Mutating a nanobody at its interface with a YdhG-like protein

The starting design is a 124-residue nanobody that sits with all three of its CDR loops against the target, a YdhG-like domain-containing protein from Devosia. The structures are computed, and every effect on binding is a prediction drawn from them, not a measurement.

Target sequence: MISQSELDAILAQQPESVRQLCRQVVRLLANVAGLTGSVKLGWRSVNFRHEVAGLVCAVFPHDDRVAIYFENGRQLEDRDGLLEGSHLKKGRFLRLYPGEPVPETAIVMLVAEAVALKL

Starting nanobody sequence: QVQLVETGGGLVQPGGSLRLSCAASGFTFSNYVMGWARQVPGKGLEWVSYIGTLGETGYQSSVKGRFTISRDNAKSTVYLQMNSLKPEDTAVYYCARIGLGPHGFDDVGTADYWGQGTQVTVSS

The two are predicted to dock like this:
């Protein structure tokens, strides 16, 4: 269960638009079956783990955007071409900006793939 | 505009010490994990150390016990104290803002901003 006080702490200095976007993404991921989210105060992220798959992804609020990092993102098919970071050995990420539509279905599909890789 | 400016490099004899500094601007410094990476001649770019927003630290095995990373949030500055320097530590050292979590010390692309670098040369 995600601590709302810890989530508030990592969002406290961010603009309201980024805070709202981050909460939307965290809520989306928290509703994915089998995922458990936890705040990492020192990394200022919300990490999502699966009981069998381990760490699946992490949500990072930045000063102007929210990033979702997929630990084994290199192995994801990424059917919608949303992932960045081709220079990374293992991970991939996507960036979300306030005021732009959040591709929720595509994000959930990426998470499902990430879990499946590690089952 | 994000800027990272490293200082403190130079020429030092084996066994000597240097302290690197990285002055940061253009972002809320205390909200970001910071790190040092180095470009060793012939080996490419590798992580050296990181420091979390609550002061937690990590080190590459070859520098652990010799190097100490620290931060001063009031000055928006991250430091690398380098002791017991060896010729193999010769490199350009870069300050980095880490925008994605530490995912192995060989994946330097997790940094989203880099400084210009400062040369450290350990030689007799």
């Amino acid at each position: 269960m995600i601590s709302q006080s810890e989530l508030d702490a990592i969002l406290a200095q961010q603009p309201e638009s980024v805070r709202q976007l981050c909460r939307q993404v965290v809520r989306l991921l928290a509703n994915v079956a089998g995922l458990t989210g936890s705040v990492k105060l020192g990394w200022r992220s919300v990490n999502f783990r699966h009981e069998v798959a381990g760490l699946v992804c992490a949500v990072f609020p930045h000063d102007d955007r929210v990033a979702i990092y997929f630990e084994n993102g290199r192995q994801l098919e990424d059917r919608d071409g949303l992932l960045e970071g081709s220079h990374l050995k293992k991970g991939r990420f996507l960036r979300l900006y306030p005021g732009e539509p959040v591709p929720e279905t595509a994000i959930v599909m990426l998470v499902a793939e990430a879990v499946a890789l590690k089952l | 505009q994000v800027q990272l400016v490293e200082t403190g490099g130079g020429l030092v004899q084996p066994g000597g010490s240097l302290r690197l500094s990285c002055a940061a601007s253009g972002f809320t410094f205390s909200n970001y994990v910071m790190g040092w990476a180095r470009q060793v001649p012939g080996k490419g770019l590798e992580w050296v150390s990181y420091i979390g927003t609550l002061g937690e630290t990590g080190y590459q095995s070859s520098v652990k016990g010799r190097f100490t990373i620290s931060r001063d949030n009031a000055k928006s500055t991250v430091y690398l104290q380098m002791n017991s320097l060896k010729p193999e530590d010769t490199a350009v050292y870069y300050c980095a803002r880490i925008g994605l979590g530490p995912h192995g010390f060989d994946d330097v692309g997790t940094a989203d901003y880099w400084g210009q670098g400062t040369q450290v040369t350990v030689s007799s």

Numbering is sequential along each chain and follows no antibody scheme. CDR1 meets target Gln13, Arg44, His62 and Asp63, while CDR2 lies along the target loop from Leu41 to Trp43. CDR3 reaches from that tryptophan across target Tyr69 and Phe93 to the loop around Lys89. Each round is compared with the working design, the best so far.

Round 1 makes Gly52→Pro in CDR2, and predicted affinity is essentially unchanged. The glycine only grazes target Gly42, whereas proline rests on both Gly42 and Trp43. Binder Glu56 loses its own contact with Gly42, which may offset the gain, and the mutation is not kept.

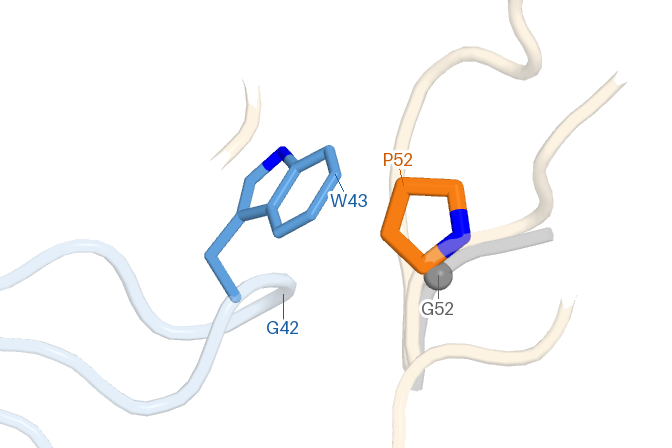
Gly52→Pro beside target Gly42 and Trp43, with the old side chain in gray, the new in orange and target residues in blue. Only one of the repeated predictions is pictured each time, with dashes for its possible hydrogen bonds; only those that persist from model to model count as bonds in the text.

With His103→Gln/Asp106→Tyr in round 2, computed binding goes down sharply. In the working design's CDR3, His103 lies against target Tyr69 and the backbone of Asp106 hydrogen-bonds to target Lys89. The variant cannot be placed reliably, so its contacts are unknown, and neither mutation can be blamed alone.

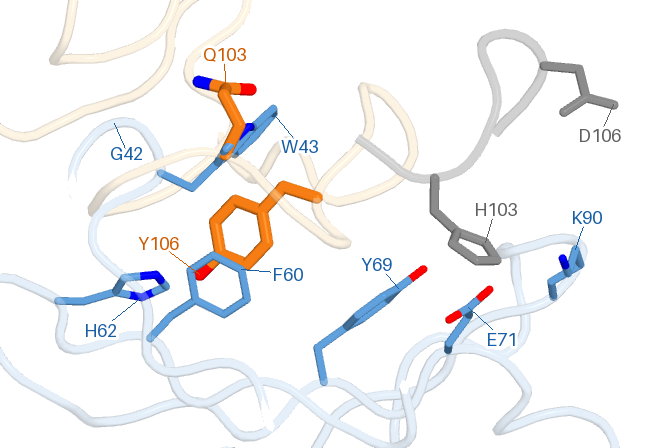
His103→Gln/Asp106→Tyr laid onto the earlier design's pose, near target Trp43, Tyr69 and Lys90.

Round 3 pairs Thr53→Tyr/Asp112→Glu, and predicted affinity decreases. Thr53 in CDR2 hydrogen-bonds to the backbone of target Leu41 and Gly42, and Asp112 in CDR3 forms a salt bridge with target Arg65. A bulky ring or a longer acid could disturb these arrangements, but the model offers no dependable pose to show which.

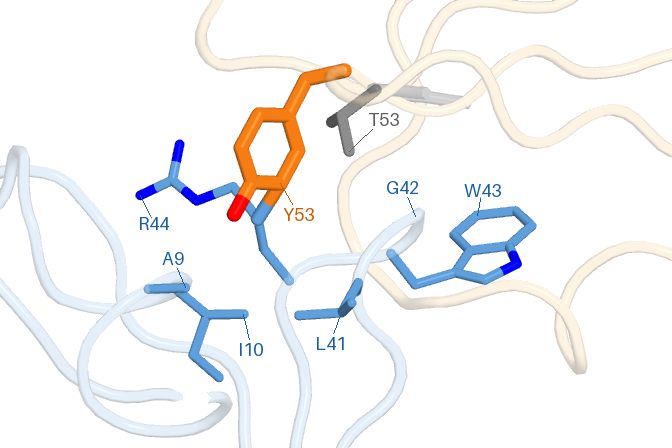
Thr53→Tyr with target Leu41, Gly42, Trp43 and Arg44.

Asp107→Tyr, in round 4, leaves the nanobody far less likely to bind, by the model. This CDR3 aspartate nestles against target Leu88 and Lys89 and hydrogen-bonds to the lysine's backbone. The variant's position is uncertain, but a large aromatic group plausibly cannot take over from a short polar one here.

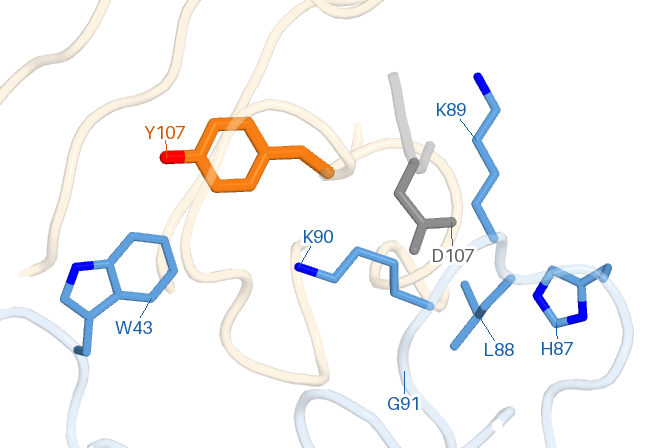
Asp107→Tyr laid onto the earlier design's pose, beside target Leu88, Lys89 and Lys90.

Round 5 reverses a charge at the base of CDR3 with Arg97→Asp, and predicted affinity decreases greatly. Arg97 lies close to the similarly charged target Arg65, so an acid might seem the natural partner, yet no convincing complex emerges. The contacts do not explain this; perhaps the arginine supports the shape of its own loop.

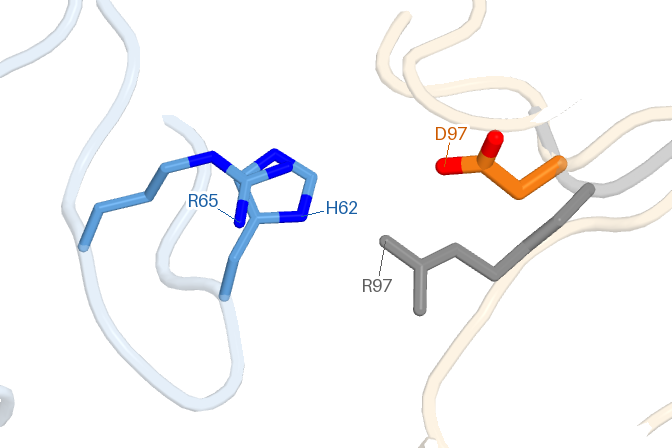
Arg97→Asp near target His62 and Arg65.

After Asp106→Glu in round 6, computed binding stays about level. The backbone hydrogen bond to target Lys89 disappears and the glutamate finds no lasting partner, suggesting that this bond contributes little. Aspartate is retained.

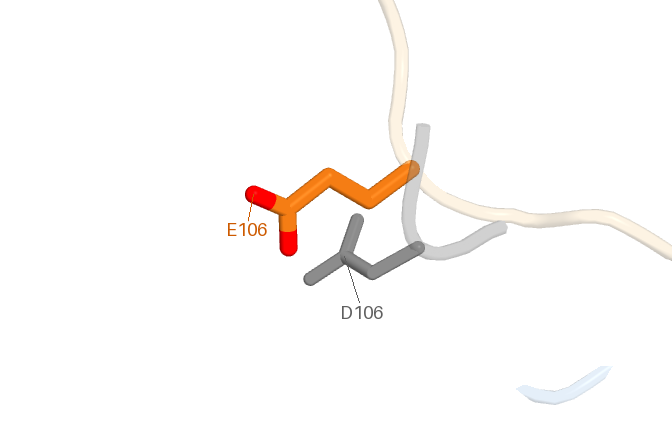
Asp106→Glu with the old binder laid onto the new pose and no target residue close enough to draw.

Round 7 tries Asn31→Thr in CDR1, with little change in predicted affinity. Asparagine hydrogen-bonds to target Gln13 and Arg44, while threonine keeps only the packing against Arg44. Those bonds appear dispensable, but the exchange offers no advantage and is set aside.

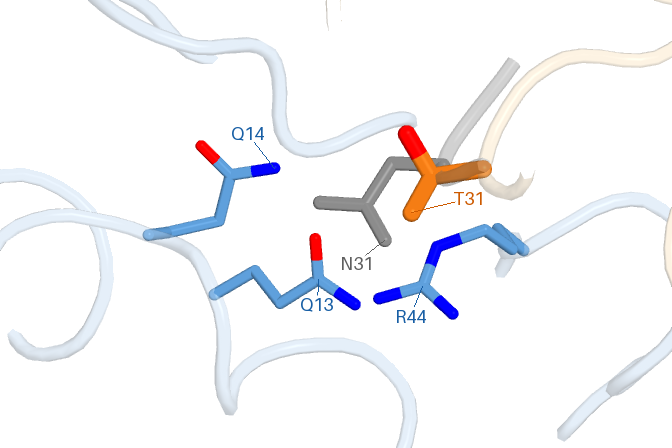
Asn31→Thr with target Gln13, Gln14 and Arg44.

In round 8, Tyr32→Asn/Asp112→Tyr makes binding less likely, by the model. Tyr32 in CDR1 leans on target His62 and Asp63 and hydrogen-bonds to the latter's backbone, and Asp112 supplies the countercharge to target Arg65. Losing either the ring or the charge could matter, and the variant has no trustworthy placement. The starting sequence remains the working design.

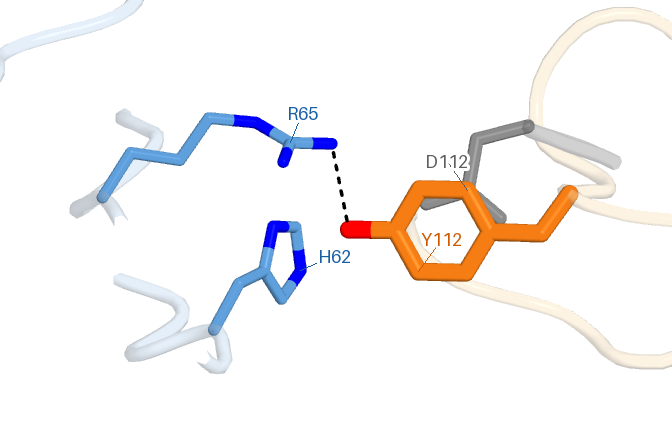
Asp112→Tyr near target His62 and Arg65.

Round 9 introduces Pro102→Thr/His103→Glu in CDR3, and computed binding goes up. Position 102 moves from target Trp43 to Leu55, and position 103 from target Tyr69 to Trp43. The backbones of binder Asp106 and Gly109 give up their hydrogen bonds to target Lys89 and His87, respectively. The loop seems to settle differently, possibly helped by losing the rigid proline, although the two effects cannot be separated. Both mutations are carried forward.

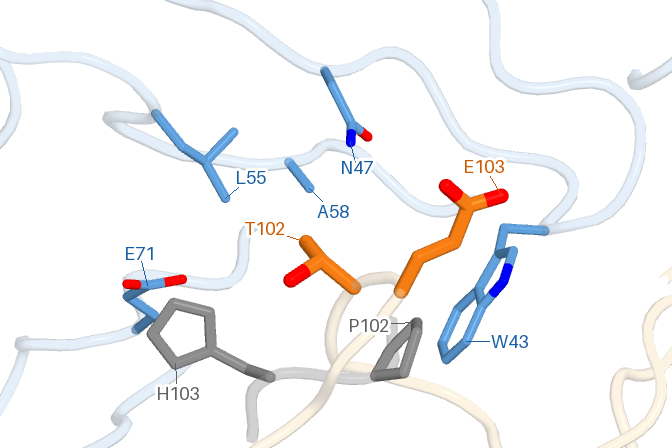
Pro102→Thr/His103→Glu with the old binder laid onto the new pose, near target Trp43, Asn47 and Leu55.

Leu100→Gly follows in round 10, and predicted affinity increases. The leucine packs against target Tyr69 and Phe93, whereas glycine merely brushes Trp43, Phe60 and Phe93. A salt bridge that binder Asp106 makes with target Lys90 in the working design is also lost. Contacts alone do not account for the gain, though glycine may let CDR3 lie more comfortably on this aromatic surface. It joins the working design.

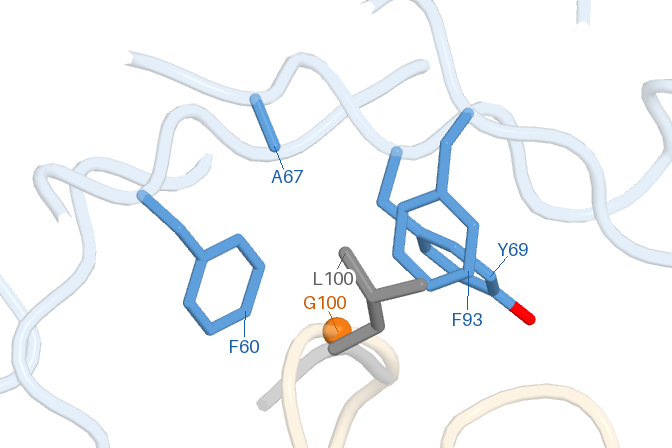
Leu100→Gly among target Phe60, Ala67, Tyr69 and Phe93.

Round 11 combines Gly52→Thr/Gly99→Leu, and the nanobody is about as likely to bind as before, by the model. Thr52 gains packing against target Gly42 and Trp43, while Leu99 in CDR3 trades a backbone hydrogen bond to target His62 for packing against His62 and Phe93. Binder Thr53 and Glu56 stop packing against target Gly42, and the backbone of binder Asn31 loses a bond to target Arg44. Gains and losses may cancel, and the pair is not adopted.

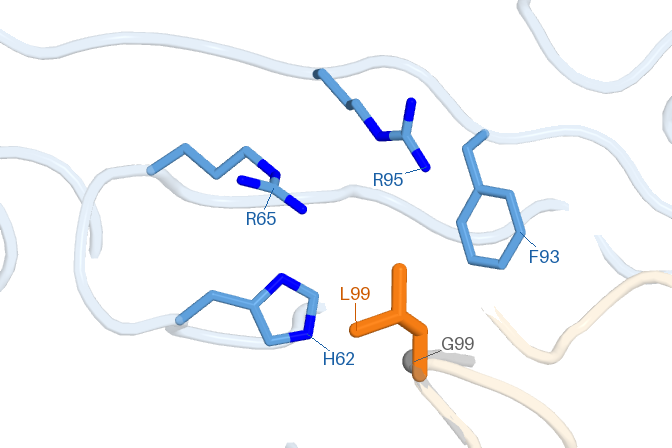
Gly99→Leu with target His62, Arg65, Phe93 and Arg95.

When round 12 makes Gly99→Leu alone, computed binding goes down. Leucine again lies against target His62 and Phe93 at the expense of the backbone hydrogen bond. Binder Glu103 also leaves target Trp43, and binder Asp112 loses its salt bridge with target Arg65. The added bulk probably displaces the loop, and glycine stays.

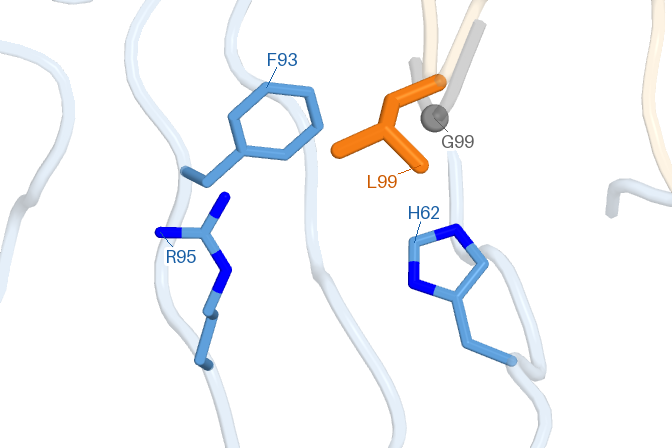
Gly99→Leu with target His62, Phe93 and Arg95.

Round 13 makes Gly52→Thr alone, and predicted affinity increases. Threonine fits against target Gly42 and Trp43 where glycine hardly reaches, apparently outweighing the packing lost by binder Thr53, Glu56 and Ile98. Proline touched the same residues without benefit in round 1, so filling the space is not the whole explanation: threonine's shape or the since-altered CDR3 may matter. The result suggests that Leu99 masked this gain in round 11, and Thr52 is kept.

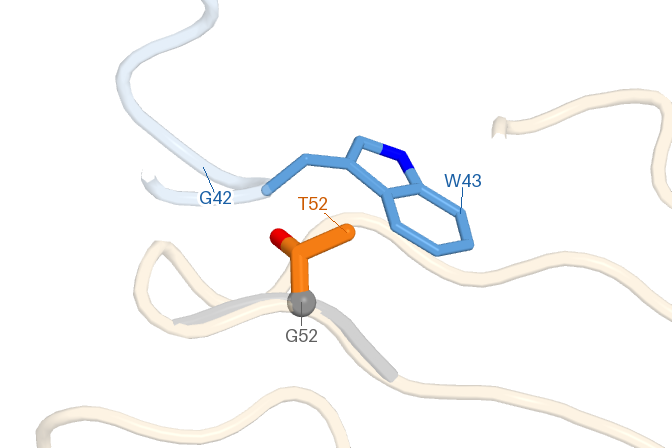
Gly52→Thr beside target Gly42 and Trp43.

With Asn31→Glu/Tyr32→Asn in round 14, computed binding goes down steeply. Glu31 keeps the contact with target Arg44, adds a backbone hydrogen bond to it and reaches target Gln13. Asn32, however, retains none of the tyrosine's hold on target His62 and Asp63, and binder Thr28 loses its hydrogen bonds to Asp63. The missing tyrosine is the likelier cause, though that mutation is never tested alone, and both are discarded.

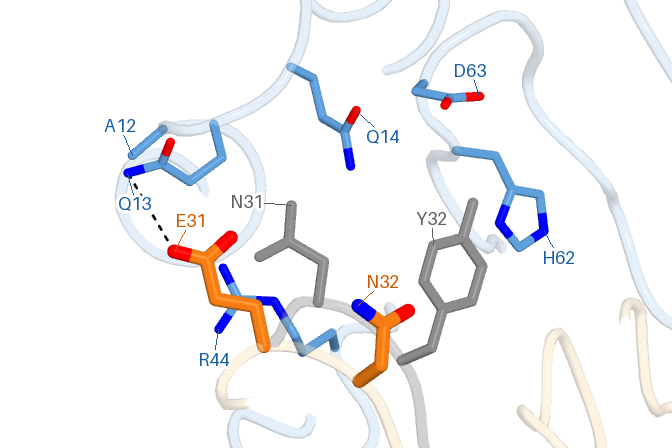
Asn31→Glu/Tyr32→Asn with target Gln13, Arg44, His62 and Asp63.

Round 15 brings Gly101→Tyr/Thr110→Asn to CDR3, and predicted affinity increases greatly. Where glycine only skims the surface, Tyr101 packs against target Trp43, Asn47, Leu55 and Phe60, a largely hydrophobic patch suited to a ring. Asn110 keeps threonine's contact with target Tyr69 and adds a hydrogen bond to it through its own backbone. Elsewhere, binder Glu103 gains a salt bridge with target Arg49, binder Tyr32 another hydrogen bond to target Asp63, and binder Asp107 packing against target Lys90. In exchange, binder Thr53, Thr102 and Phe105 lose contacts with target Leu41, Leu55 and Trp43, respectively. Filling the patch is an attractive explanation, but the credit belongs to the pair, and both are kept.

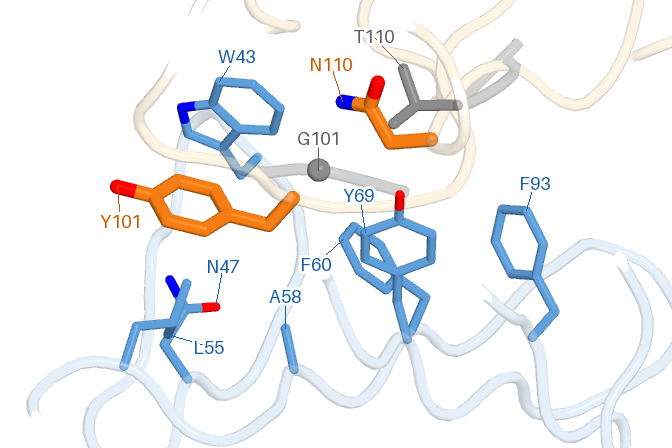
Gly101→Tyr/Thr110→Asn with target Trp43, Asn47, Leu55, Phe60 and Tyr69.

The best design overall carries Gly52→Thr/Leu100→Gly/Gly101→Tyr/Pro102→Thr/His103→Glu/Thr110→Asn. Its interface is modelled with confidence, and its predicted affinity is far above that of the start.

Final nanobody sequence: QVQLVETGGGLVQPGGSLRLSCAASGFTFSNYVMGWARQVPGKGLEWVSYITTLGETGYQSSVKGRFTISRDNAKSTVYLQMNSLKPEDTAVYYCARIGGYTEGFDDVGNADYWGQGTQVTVSS

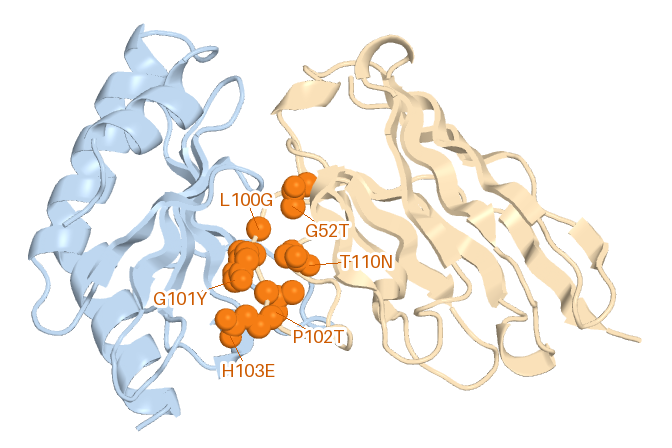
The whole final complex, with the target in pale blue, the binder in pale orange and side chains that differ from the start as orange spheres.

The predictions favor a binder that surrounds target Trp43, here with Val33, Tyr50, a small branched threonine at 52 and an aromatic ring at 101 that extends to target Leu55 and Phe60. They prefer glycine to leucine at both 99 and 100. Around this core they favor polar anchors: Thr53 on the backbone of target Gly42, Tyr32 on target His62 and Asp63, Asn110 on target Tyr69, an acid at 103 facing target Arg49, and aspartates at 106 and 107 by target Lys90. They disfavor tyrosine at 107 and charge reversal at 97 and, less certainly because the evidence comes from paired mutations, replacing Tyr32, Thr53 or Asp112.